A surface that mixes charged and nonpolar side chains poses a double problem: a binder must cover the greasy parts without leaving nearby charges stranded, away from both water and a partner. The ECF RNA polymerase sigma-E factor from Planctomycetia presented such a surface, formed mostly by helices, to a 63-residue minibinder. No experimental measurements were used, so every structure and binding effect here is a computational prediction.

Target sequence: MTHDDGHLIQATLRGDSQAYGKLVQKYQDRLLTALVHVCSSRHEAEDALQDAFVQAYLKLSSFAGGSAFYTWLYRIAFNTAISRRRRRRDESSVEQNRELTGEEPEDDGEGVDENLLRQERAVQVQRALGKLSDEHRAILVLREVDGCDYDHIADILELPVGTVRSRLHRARLHLKEELSAILQAEGSEDGYG

Starting binder: MSKYKKINIAEFKGLSIDEKIIYIILRLNVVIVDIENGKYDPEDVKERLKDLLDAAIDVLKEL

The binder met the target mainly through its second helix, with further contacts from its first helix and loops. Each step mutated the best binder so far, the incumbent, and was judged against it.

The first step was E19→D + L26→W. Binder E19 had hydrogen-bonded to target H169 and formed a salt bridge with R172, while binder L26 lay against target L129, L140, E144 and L175. As far as binding went, the pair was predicted to be severely detrimental. No reliable pose emerged. Aspartate may have been too short to reach its partners, or tryptophan too large for its site; the two effects could not be separated.

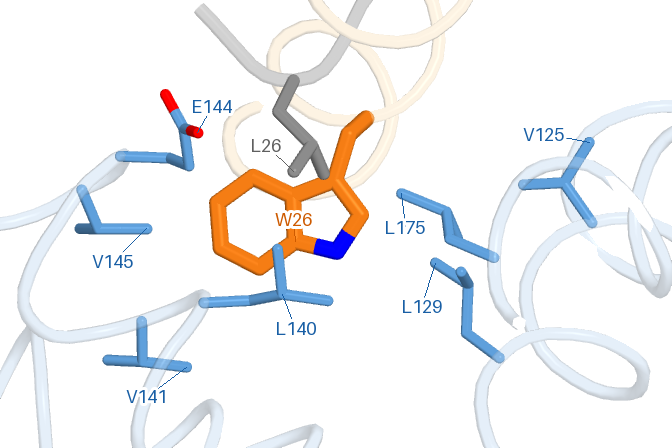
The L26→W mutation near target L129, L140, E144 and L175, with the old side chain in gray, the new one in orange and target residues in blue. Dashes in these pictures mark polar contacts in a single prediction; the text follows the consensus of the predictions, so the two can differ.

N8→D changed a loop residue that had only grazed target R143. Predicted binding under this mutation was improved, and the variant became the incumbent. D8 formed a salt bridge with that arginine. Aspartate is nearly the same shape as asparagine, so the added negative charge was the likely source of the gain.

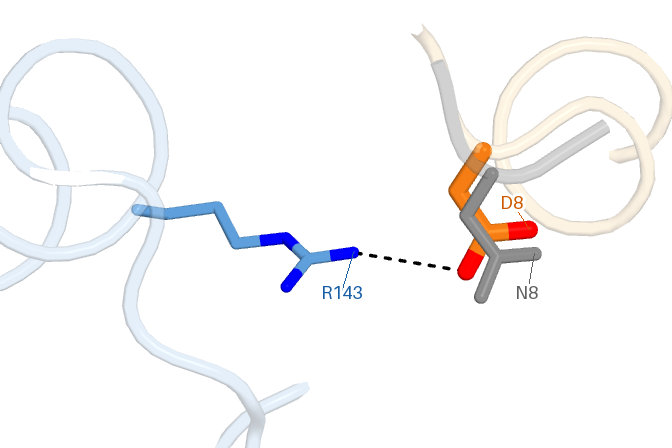
The N8→D mutation beside target R143.

N29→F replaced an asparagine resting on target A122 and V125. Computed binding stayed put, and the mutation was not kept. The ring additionally reached target H37, Q126 and L129, but this broader contact brought no evident benefit.

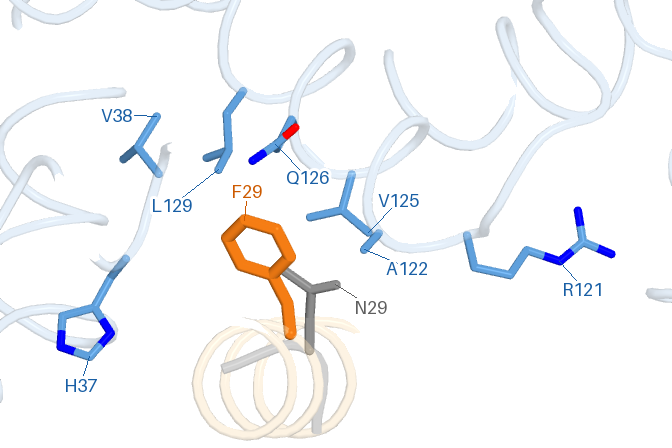
The N29→F mutation among target H37, A122, V125, Q126 and L129.

N29→L + D34→E altered the same asparagine, together with an aspartate that brushed target T33. With this pair, predicted binding held steady, and the incumbent remained. L29 added contacts with target H37 and Q126, while E34 found no lasting partner. Position 29 again appeared to accept a nonpolar side chain without rewarding it.

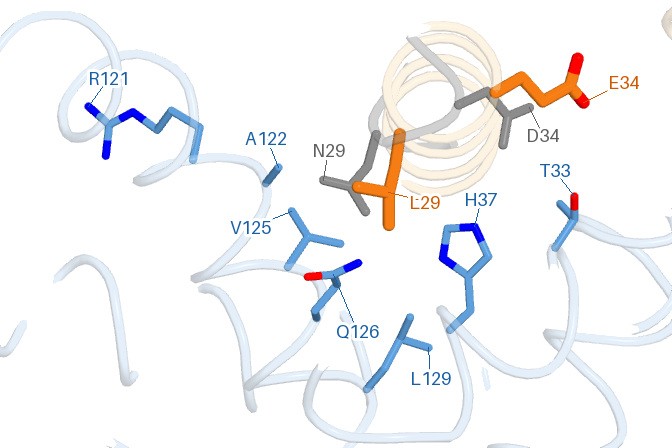
The N29→L + D34→E mutations near target T33, H37, A122, V125 and Q126.

In V30→A + N37→M, the valine had touched target H37 and V145, and the asparagine had lain at the fringe of target V36 and R42. For this binder, the pair was predicted to help binding, and both mutations were carried forward. A30 kept the V145 contact, M37 spread across target L32, T33, V36 and R42, and binder R27 gained a hydrogen bond to the backbone of target R143. The smaller alanine may have let the helix settle, or methionine may have supplied useful packing; neither was tested alone.

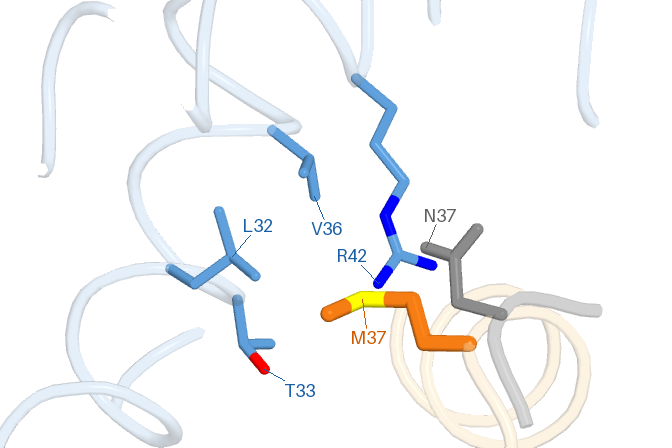
The N37→M mutation beside target L32, T33, V36 and R42.

K5→R + K39→N changed two loop lysines, the first resting on target D146 and the second salt-bridged to target D29. With both acquired, the complex was expected to be about as stable as before, so neither was retained. R5 made only glancing contacts, and N39 still touched D29 without the charge pairing. That salt bridge seemed dispensable, perhaps because water competes well for charges at an interface's edge.

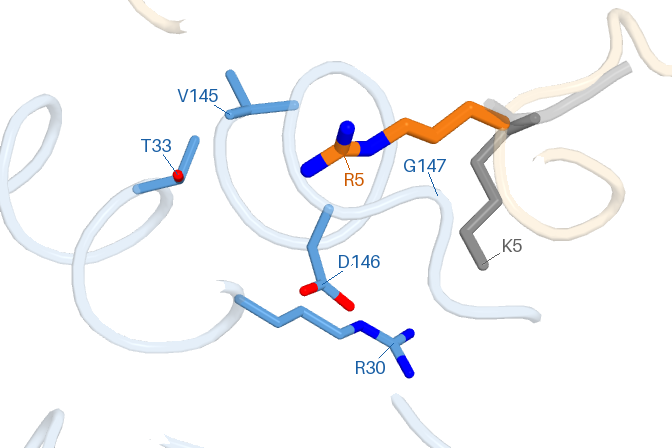
The K5→R mutation near target T33, V145 and D146.

K5→R was then made alone, again replacing the lysine on target D146. Its predicted effect on binding was neutral, and the incumbent stood. The arginine merely skimmed target G147, which suggested that the lysine's contact had contributed little.

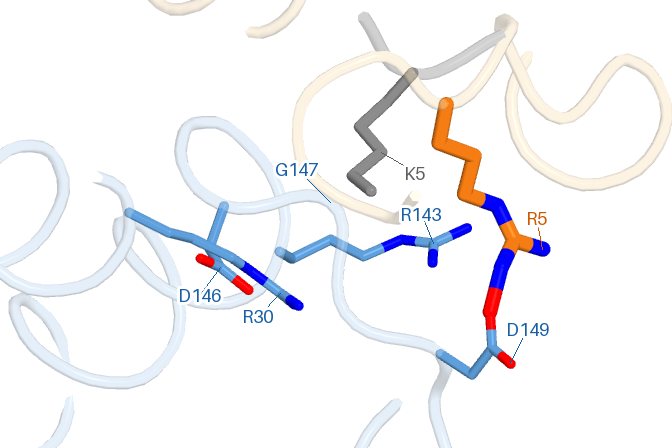
The K5→R mutation near target D146 and G147.

K5→G + R27→K changed that lysine along with an arginine that had formed a salt bridge with target E144 and a hydrogen bond to the backbone of R143. Modelled binding under the pair was greatly impaired, and it was discarded. G5 made no persistent contact, and K27 traded the arginine's polar links for a hydrogen bond to the E144 backbone. Lysine cannot reproduce arginine's flat array of hydrogen-bond donors, although glycine might also have loosened the loop.

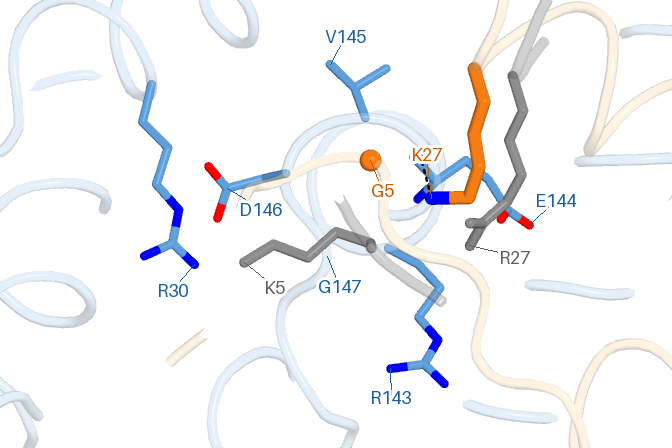
The K5→G + R27→K mutations near target R143, E144, V145 and D146.

L26→W + N29→M replaced the leucine seated among target L129, L140, E144 and L175 and the asparagine on target A122 and V125. Predicted binding went down sharply, leaving the incumbent in place. W26 additionally reached target V141 and V145, and M29 reached H37 and Q126, but binder R27 lost its hydrogen bond to the target backbone. Because position 29 had tolerated other large residues, crowding by tryptophan was the likelier cause.

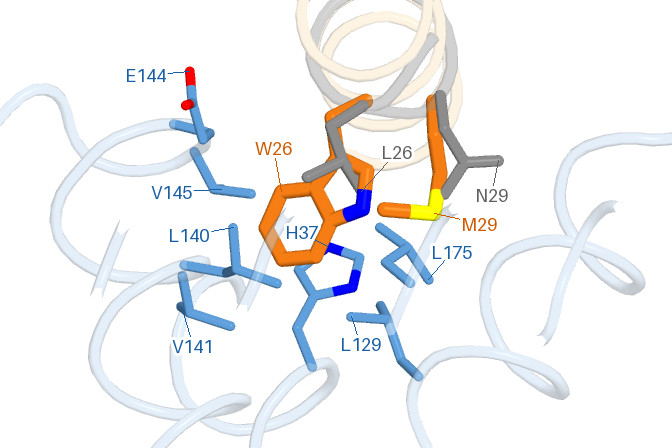
The L26→W + N29→M mutations among target H37, L129, L140, V141, E144, V145 and L175.

L26→D + I32→P changed the same leucine and a helical isoleucine that scarcely met target A122. With these mutations, predicted binding weakened drastically, and both were dropped. The variant had no dependable pose. Either could have been responsible: aspartate would put a charge among leucines and beside target E144, while proline interrupts a helix's backbone hydrogen bonds.

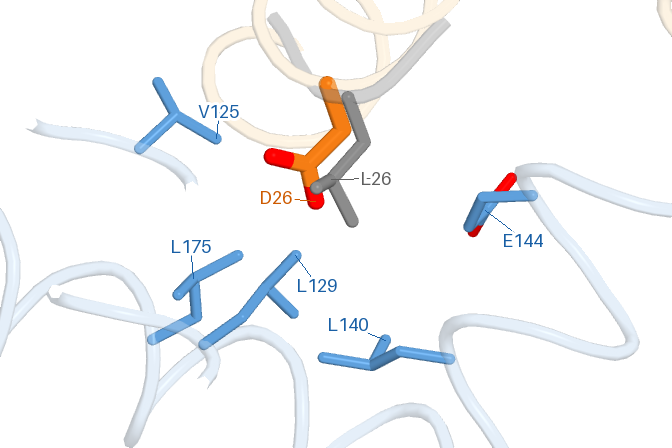
The L26→D mutation laid onto the incumbent's pose, near target L129, L140, E144 and L175.

Y23→S replaced a tyrosine lying against target E144. For this binder, the mutation was computed to be binding-neutral, and it was not adopted. Serine hydrogen-bonded to that glutamate, possibly making up for the lost ring, while binder M37 lost touch with target T33.

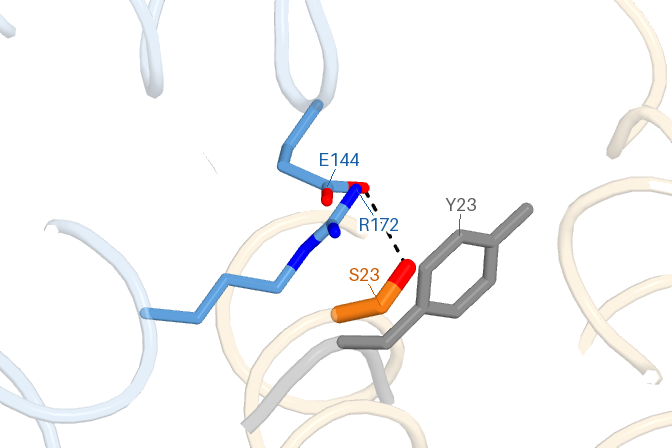
The Y23→S mutation near target E144 and R172.

Y23→S + M37→N + K39→N combined the removal of that tyrosine from target E144 with changes to the methionine on target L32, T33, V36 and R42 and the lysine paired with target D29. The resulting complex was expected to be more stable, and this variant became the incumbent. S23 hydrogen-bonded to E144, N39 rested on D29, and the restored N37 now hydrogen-bonded to T33 and R42. Binder V33 also gained contacts with target T33 and V36. No mutation could be credited individually, but methionine was evidently not essential, and the helix may have found a better seat with these polar residues.

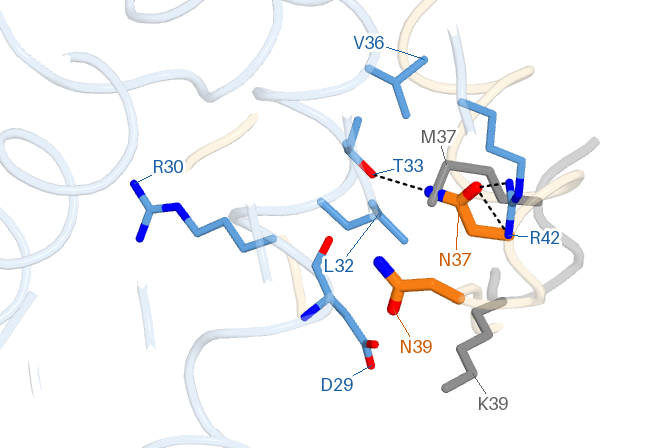
The M37→N + K39→N mutations near target D29, L32, T33, V36 and R42.

In D18→A + A30→I, the aspartate had formed a salt bridge with target K176, and the alanine had touched target V145. As far as predicted binding went, the pair was highly detrimental and was rejected. A18 still touched K176 but could not pair with its charge. I30 remained on V145, while binder R27 lost its packing against target E144. The missing charge, the added bulk or both could have accounted for the loss.

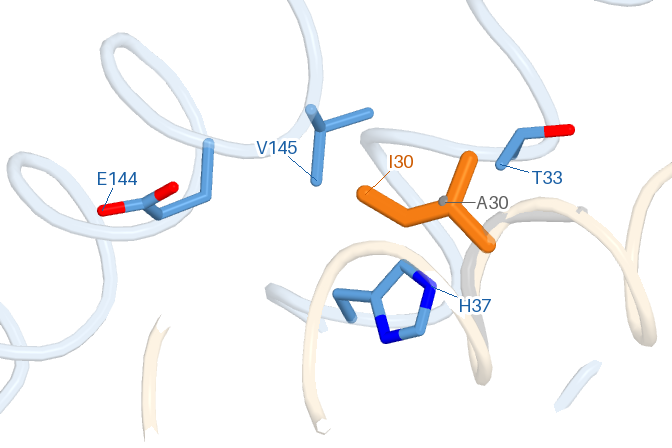
The A30→I mutation near target T33, H37, E144 and V145.

E11→D + S23→R + R27→K altered three polar contacts. Binder E11 had bridged target R143 and R172 and hydrogen-bonded to Y150, while binder S23 and R27 both engaged target E144. Computed binding under this combination was greatly impaired, so the incumbent was retained. The shorter D11 kept R143 and Y150 but lost R172, and binder D8 lost its salt bridge too. R23 and K27 both paired with E144, but R23 brought positive charge close to the two target arginines. The charge network had probably suffered in more than one place.

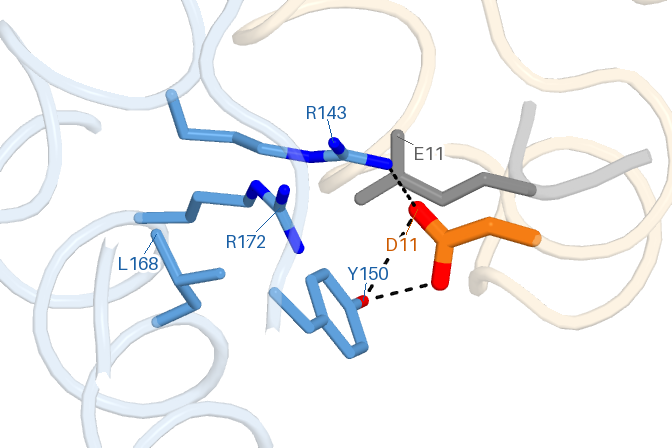
The E11→D mutation among target R143, Y150, L168 and R172.

V33→N replaced a valine nestled against target T33, V36 and H37. Predicted binding went down, and the valine was kept. Asparagine only brushed target H37 and Q126, and binder N29 and D34 lost their hydrogen bonds to the target. The valine's nonpolar contact had probably held this stretch of helix in position.

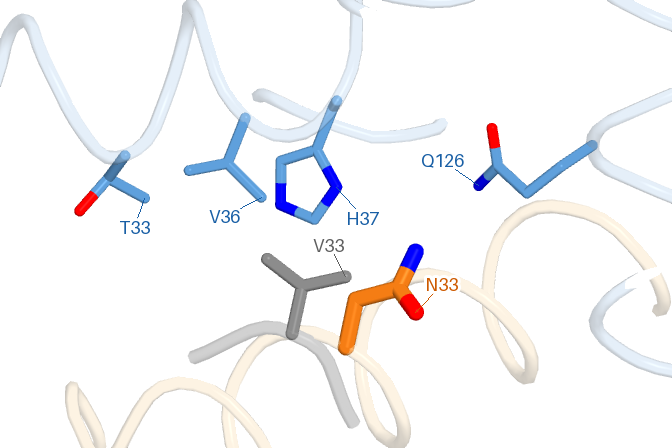
The V33→N mutation near target T33, V36, H37 and Q126.

D18→N changed only the aspartate paired with target K176. With this mutation, modelled binding weakened markedly, and the incumbent stayed. N18 still lay against the lysine, but the salt bridge was gone. Since the shape hardly changed, charge was the probable requirement, consistent with the loss seen when alanine occupied this position.

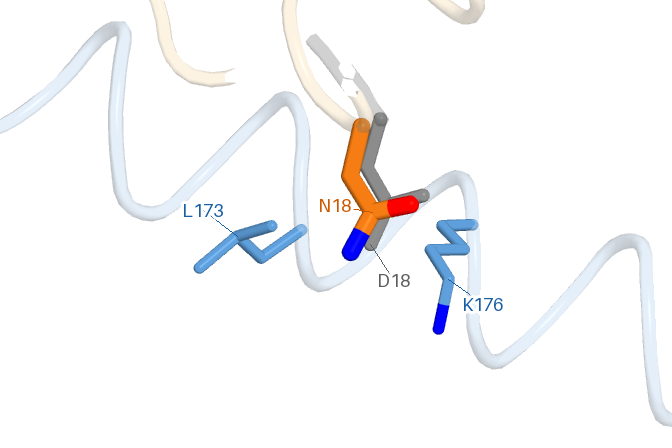
The D18→N mutation beside target L173 and K176.

L15→K replaced a loop leucine resting on target R172. For this binder, the mutation was predicted to hinder binding severely, and it was not kept. K15 placed a positive charge near the arginine and the pose shifted, with binder D8 losing its salt bridge to target R143 and binder E11 its hydrogen bond to target Y150. Repulsion, together with the lost nonpolar contact, had probably displaced the neighboring residues.

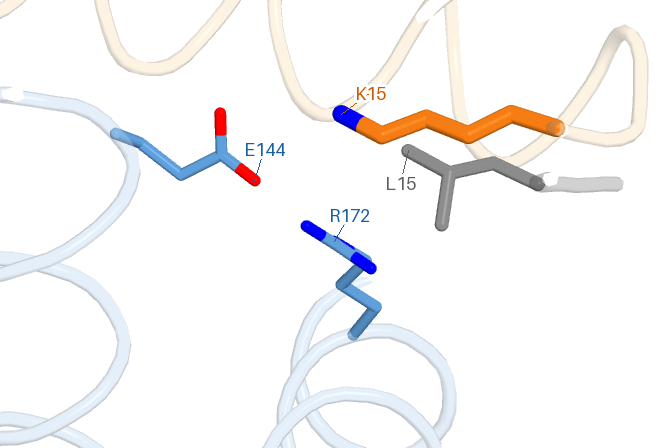
The L15→K mutation near target E144 and R172.

The best design overall carried N8→D + Y23→S + V30→A + K39→N, with position 37 back at its original asparagine. It had a confidently modelled interface and was predicted to bind far better than the starting binder.

Final binder: MSKYKKIDIAEFKGLSIDEKIISIILRLNAVIVDIENGNYDPEDVKERLKDLLDAAIDVLKEL

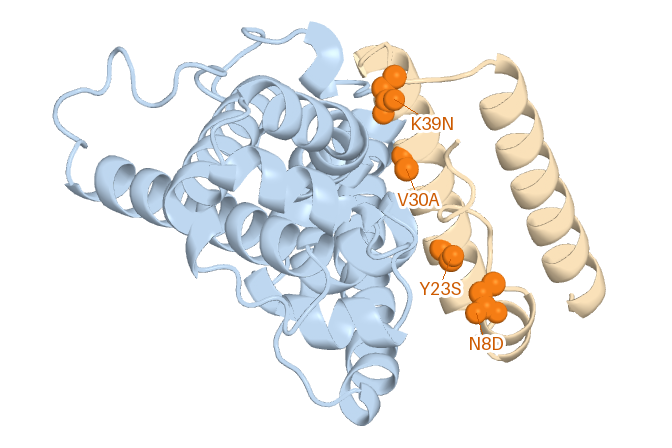
The final complex, with the target in pale blue, the binder in pale orange and side chains that differ from the start as orange spheres.

Against this target, the predictions favored acidic side chains facing the basic residues: binder D8 at target R143 and binder D18 at target K176 had the most direct support. Binder E11 and E19 also paired with target arginines, and binder R27 with target E144, although these were changed only in combination. The favored nonpolar residues were modest in size: binder L15 on target R172, V33 on target T33, V36 and H37, and, with less direct evidence, L26 in the leucine-lined patch and A30 on target V145. Binder positions 23, 29 and 39 accepted varied side chains, position 5 accepted either lysine or arginine, and asparagine at 37 offered hydrogen bonds to target T33 and R42.

The predictions argued against positive charge beside target R172, a neutral residue at binder position 18 and a polar replacement for binder V33. More tentatively, they disfavored bulk or charge at binder position 26, lysine at 27, shortened glutamates at 11 and 19, and proline within the second helix. Matching charge and size served the modelled complex better than simply touching more of the target.